# Mutating a nanobody against an HD/PDEase domain protein

The target was an HD/PDEase domain-containing protein from Eubacteriales.

Target sequence: MYPTQEKAEALLAEARQQYDLVSQTHGRWDDHCRTAARCARAIAARCPGLDPDKAYVLGLLHDIGRRWGDGHLRHVYYGWQYMMQLGYDDAARICLTHSFQIQRMDAYIGRRDIPPQALNELEQALKAAVYDDYDRLIQLCDSIAGTDGPVDMAARMEDVRRRYGSYPQDKWDRNFELKGYFEHWAGAGLYQIVGAPRPL

Starting nanobody, numbered sequentially like the target: QVQLVESGGGLVQAGGTLKLSCAASGSISSLLSMAWYRQAPGKQRELVASIYNNGSTLYADSVKGRFTISKDNAENTLYLRMNSLKPEDTAVYYCKALELTDPGIIDYWGQGTQVTVSS

Every structure and binding outcome here was computed from a model, not measured.

## Trial 1: I105Y

Modelling I105Y suggested poorer binding, so the starting design remained the incumbent, our best so far. In the binder's CDR3 loop, Ile105 lay against target Trp68 and Tyr78. Tyrosine kept only Tyr78, and contacts elsewhere with target Tyr77, Gln81 and Glu121 were lost. The larger ring may have shifted the interface.

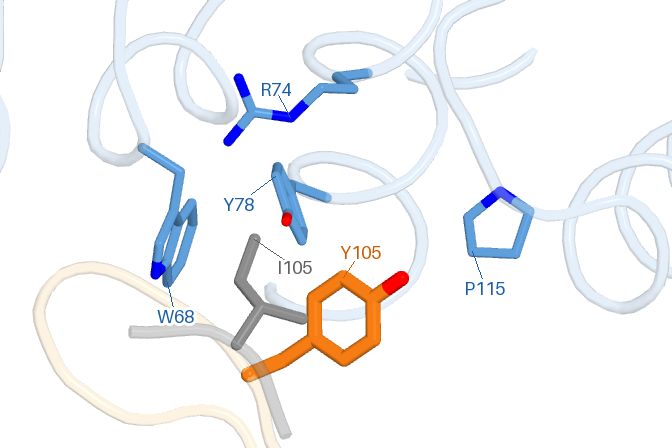
I105Y, with the old side chain gray, the new one orange, and target Trp68, Arg74, Tyr78 and Pro115 blue. These views use one predicted model apiece and draw its polar contacts as dashes; the text goes by what most predictions agree on, which may be fewer bonds.

## Trial 2: L58G

L58G was predicted to underperform the incumbent by a wide margin. The binder's Leu58, in CDR2, rested on a target helix at Gln124 and Ala125. With glycine, no reliable complex emerged. Removing the side chain probably cost that packing and may have loosened the backbone.

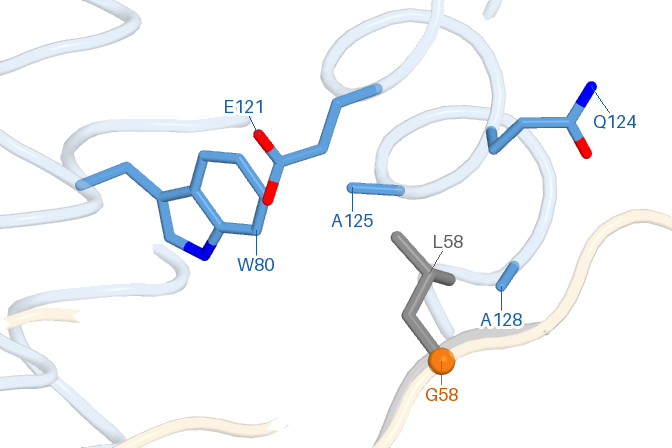
L58G laid onto the earlier pose, near target Glu121, Gln124, Ala125 and Ala128.

## Trial 3: Y52V

Y52V made the nanobody a far worse binder in the model. Its CDR2 residue Tyr52 did double duty, touching target Trp80, Gln81 and Met84 while hydrogen-bonding to Glu121. The variant could not be placed with confidence, plausibly because valine has neither the ring's reach nor its hydroxyl.

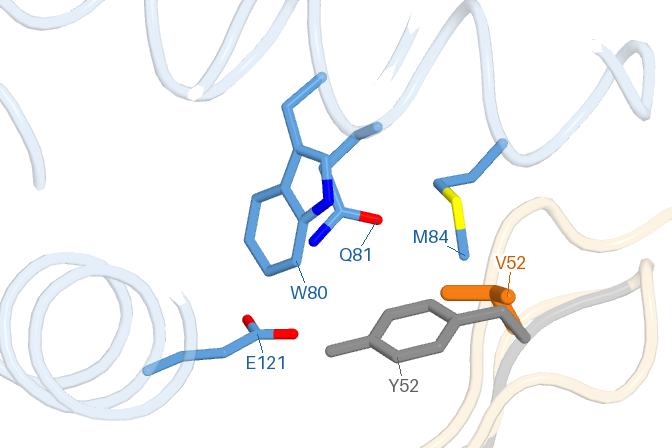
Y52V laid onto the earlier pose, near target Trp80, Gln81, Met84 and Glu121.

## Trial 4: S50W and D102S

Together, S50W and D102S sharply reduced predicted target engagement. The binder's Ser50, in CDR2, had hydrogen-bonded to target Glu121, while its Asp102, in CDR3, touched target Gln18 and formed a salt bridge with Arg67. The variant had no dependable pose. Crowding by tryptophan was a plausible cause, but the mutations were not tested separately.

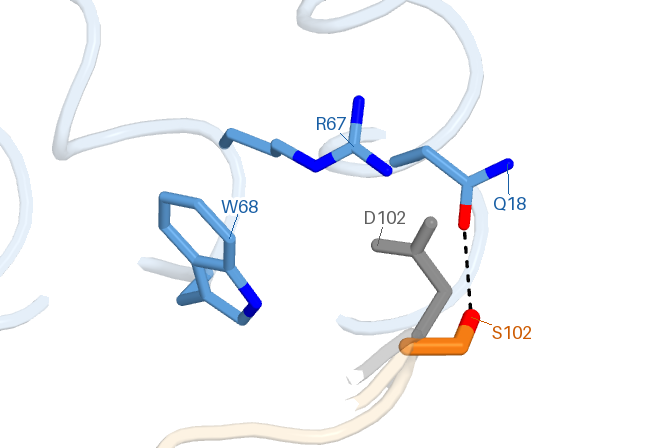
D102S beside target Gln18, Arg67 and Trp68.

## Trial 5: N53M

The N53M variant's predicted affinity increased, and it became the incumbent. The binder's Asn53, in CDR2, had leaned on target Gln85, which methionine only grazed, so the local contact did not explain the gain.

Farther away, binder Asp102 and Ile105 gained hydrogen bonds from their backbones to target Trp68 and Tyr78, respectively, and Ile105 reached target Tyr77. That closer fit of CDR3 may have outweighed the losses: binder Ser33 and Ser50 gave up hydrogen bonds to target Gln81 and Glu121, and binder Leu98 eased off target Tyr77.

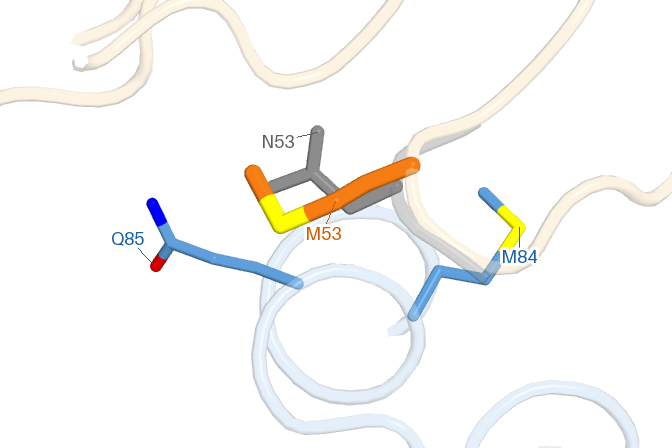
N53M beside target Met84 and Gln85.

## Trial 6: I105F

With I105F, the nanobody was expected to bind much less tightly. Its Ile105 now nestled among target Tyr77, Tyr78 and Gln81. Phenylalanine kept only the packing against Tyr78, and both newly gained backbone hydrogen bonds disappeared. Since tyrosine had also fared poorly, the trouble was probably the ring itself.

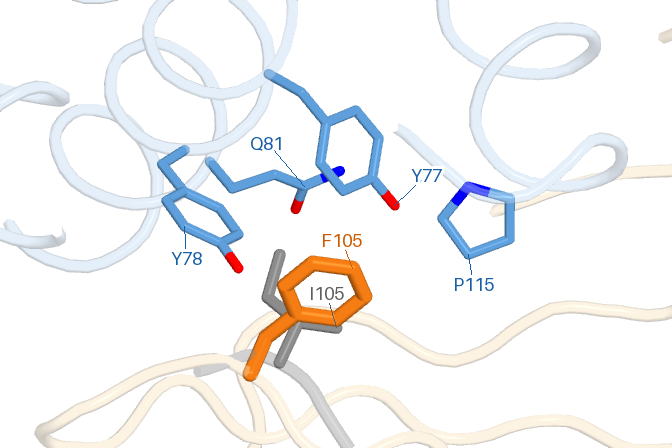
I105F beside target Tyr77, Tyr78, Gln81 and Pro115.

## Trial 7: T101E and I105L

Modelling T101E with I105L pointed to much poorer binding. In CDR3, the backbone of binder Thr101 had hydrogen-bonded to target Trp68, while binder Ile105 fitted against target Tyr77, Tyr78 and Gln81. No convincing complex remained. The new charge, leucine's different branching, or both could have disturbed the loop.

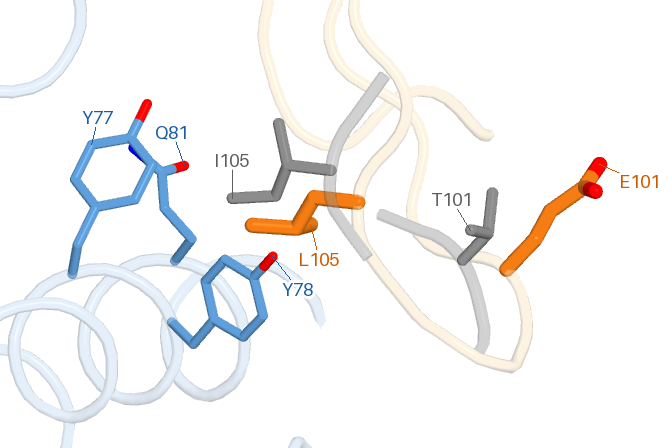
I105L and T101E, with target Tyr77, Tyr78 and Gln81.

## Trial 8: T101F

T101F fell far short of the incumbent in the prediction. The binder's Thr101 held target Trp68 through its backbone, which phenylalanine could in principle also do, yet the pose became uncertain. Perhaps threonine's small, branched side chain helped shape the loop.

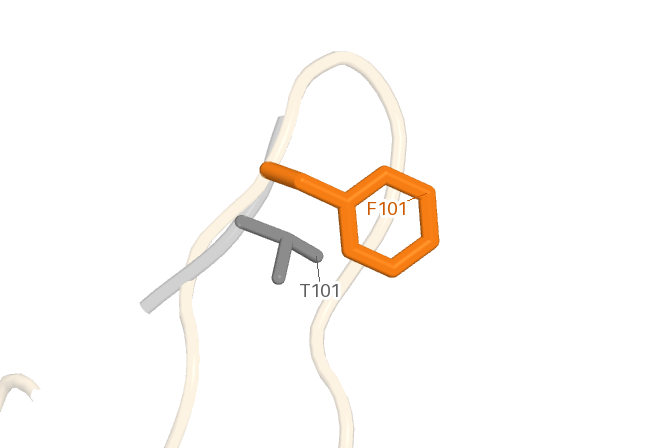
T101F, with no target residue close enough to draw.

## Trial 9: L58Y and D107Q

L58Y with D107Q made modelled binding far worse. Tyrosine added bulk where binder Leu58 met target Gln124 and Ala125, and glutamine removed the charge of binder Asp107, a CDR3 residue hydrogen-bonded to target Gln117. The model found no trustworthy arrangement, and neither mutation could be blamed alone.

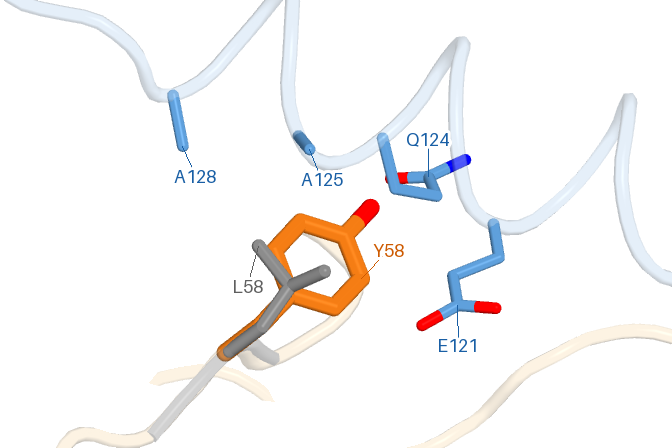
L58Y laid onto the earlier pose, near target Glu121, Gln124, Ala125 and Ala128.

## Trial 10: L58R

L58R greatly reduced computed engagement relative to the incumbent. Arginine put a long, charged side chain where binder Leu58 had covered target Gln124 and Ala125. Despite nearby target glutamates, no clear binding mode emerged. Taken with the glycine result, this suggested a patch suited to medium-sized, nonpolar side chains.

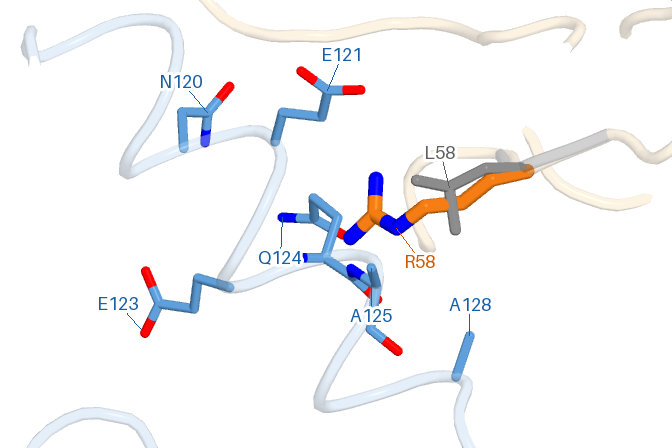
L58R laid onto the earlier pose, near target Glu121, Glu123, Gln124 and Ala125.

## Trial 11: Y52F

The Y52F variant's predicted affinity dropped steeply. In the incumbent, binder Tyr52 lay against target Trp80 and Met84 and hydrogen-bonded to Glu121. Phenylalanine preserved the ring but, like valine, left the pose unresolved. Both lack the hydroxyl, so that hydrogen bond probably mattered.

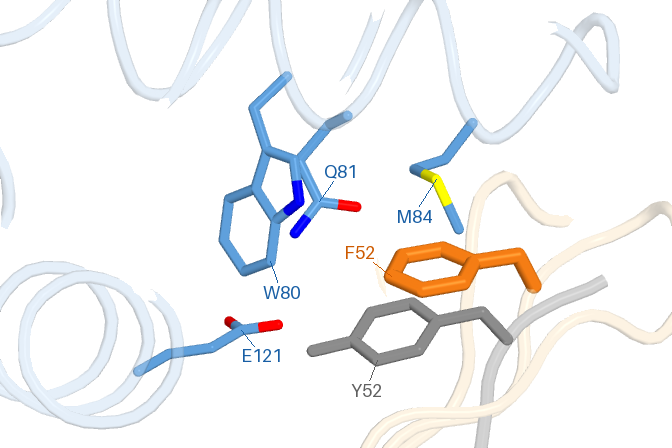
Y52F beside target Trp80, Gln81, Met84 and Glu121.

## Trial 12: T101M

With T101M, binding was expected to be far weaker. The backbone bond from binder Thr101 to target Trp68 did not explain why the complex became uncertain. A flexible side chain had now fared as poorly as a ring, again suggesting a structural role for threonine.

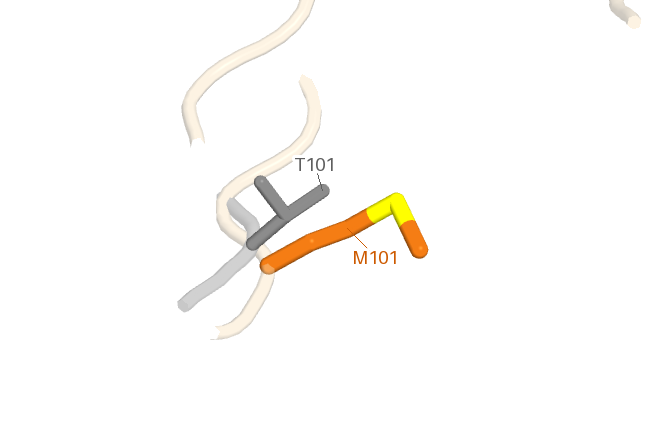
T101M, with no target residue near enough to show.

## Trial 13: I105V

The calculation for I105V suggested poorer binding. Valine, one carbon smaller than binder Ile105, still touched target Tyr78 but lost the backbone hydrogen bond to it, along with the packing against target Tyr77 and Gln81. Isoleucine apparently fitted better than either smaller or larger residues.

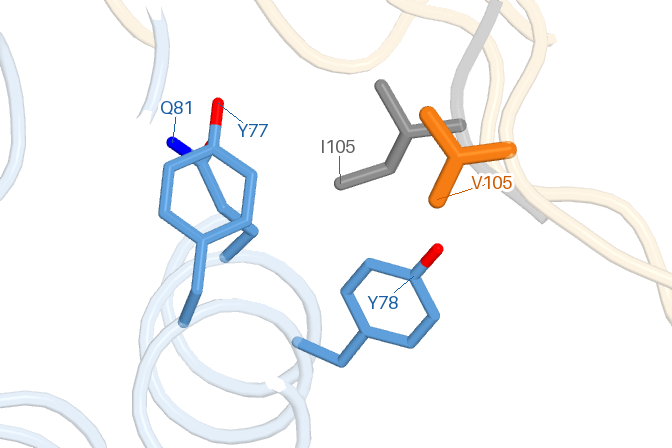
I105V beside target Tyr77, Tyr78 and Gln81.

## Trial 14: L98K

L98K was predicted to outperform the incumbent by a large margin, and was carried forward with N53M. The binder's Leu98, in CDR3, had only brushed target Tyr77, Gln81 and Glu121. Lysine hydrogen-bonded to the first two and formed a salt bridge with the third. Its reach and positive charge seemed well matched to this polar, acidic site. Elsewhere, binder Leu100 gained contact with target Gln85, while binder Asp107 lost its hydrogen bond to target Gln117.

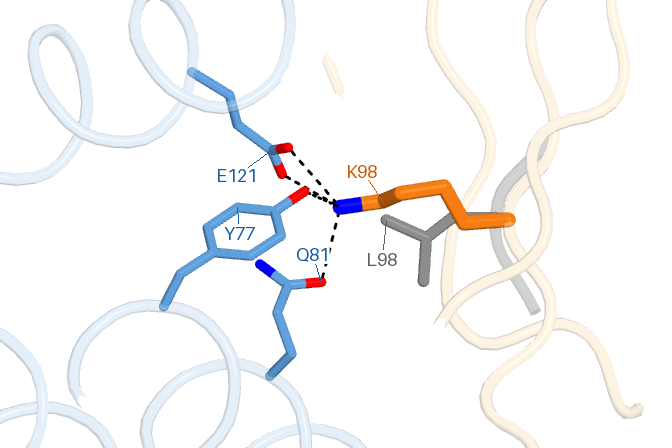
L98K beside target Tyr77, Gln81 and Glu121.

## Trial 15: N54W and K98Y

N54W with K98Y made the nanobody bind far worse in the model. Tryptophan replaced binder Asn54, the CDR2 hydrogen-bond partner of target Asp89, and tyrosine removed the charge pairing binder Lys98 with target Glu121. No credible pose was found, and either change could have been responsible.

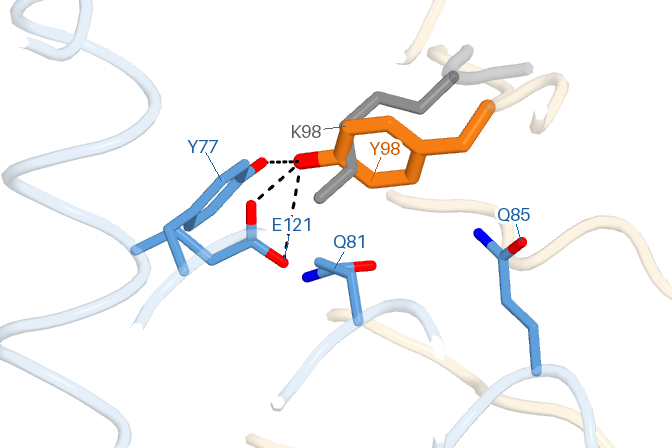
K98Y beside target Tyr77, Gln81, Gln85 and Glu121.

## Trial 16: E99R and P103E

E99R with P103E improved predicted engagement, and both CDR3 mutations joined the incumbent. Binder position 99 had no consistent target contact before or after, and position 103 only skimmed target Trp68 and Arg74 either way. The contacts therefore left the gain unexplained, though loop shape or longer-range electrostatics may have contributed.

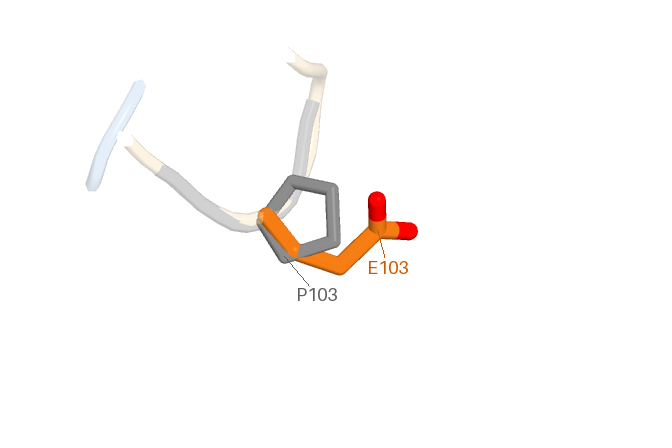
P103E, with no target residue close enough to draw.

## Trial 17: L32H and D102Q

With L32H and D102Q, predicted affinity was roughly maintained, and the incumbent stayed. In CDR1, histidine kept binder Leu32's packing against target Gln81 and Gln85 and added hydrogen bonds to Gln81. Glutamine at binder position 102 kept the backbone bond to target Trp68 but lost the salt bridge to Arg67. Binder Asp107 also regained its bond to target Gln117, while binder Met53 lost its packing against target Gln85. These changes may have cancelled, or each mattered little.

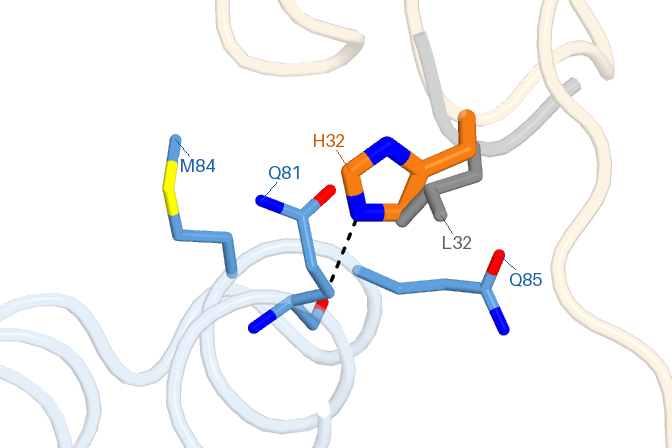
L32H beside target Gln81, Met84 and Gln85.

## Trial 18: D102I

With D102I, the nanobody was expected to bind about as tightly, and the mutation was not kept. Isoleucine lost the salt bridge to target Arg67 but preserved the backbone hydrogen bond to target Trp68. That charge pair appeared dispensable, perhaps because water competed for it.

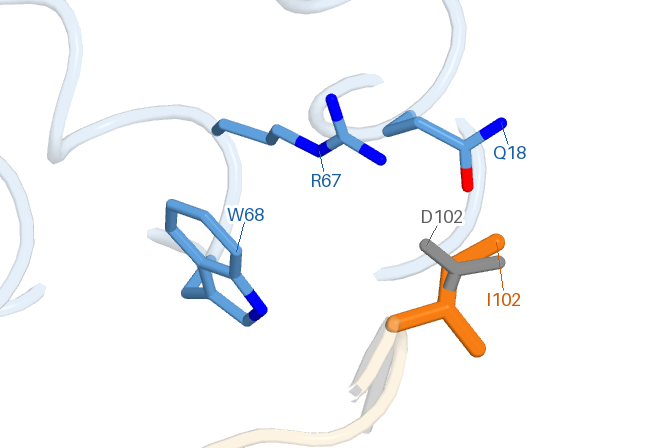
D102I beside target Gln18, Arg67 and Trp68.

## What the predictions favored

The best design carried N53M, L98K, E99R and P103E. It had a confidently modelled interface and was predicted to bind far better than the start.

Final sequence: QVQLVESGGGLVQAGGTLKLSCAASGSISSLLSMAWYRQAPGKQRELVASIYMNGSTLYADSVKGRFTISKDNAENTLYLRMNSLKPEDTAVYYCKAKRLTDEGIIDYWGQGTQVTVSS

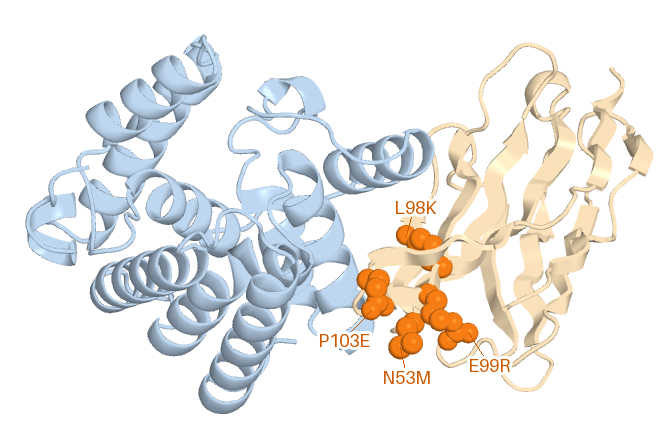
The final complex, with the target pale blue, the binder pale orange and the side chains that differ from the start as orange spheres.

The predictions favored a binder that met target Glu121 with both the positive charge of Lys98 and the hydroxyl of Tyr52. Around these, they preferred closely fitting aliphatic side chains at binder Leu58 and Ile105, and threonine at 101. Binder Met53 and the combination of Arg99 and Glu103 helped for less evident reasons, while position 102 tolerated glutamine or isoleucine, with its backbone bond intact.

The binder's Leu100 lay among the target's aromatic residues, and its framework residues Tyr37, Leu47, Asp61 and Trp109 lined the target helix from Gln117 to Lys127, though none of these was varied.

The changes to avoid, according to the predictions, were removing the hydroxyl at binder position 52, putting glycine or arginine at 58, enlarging 101, and shrinking 105 or giving it a ring.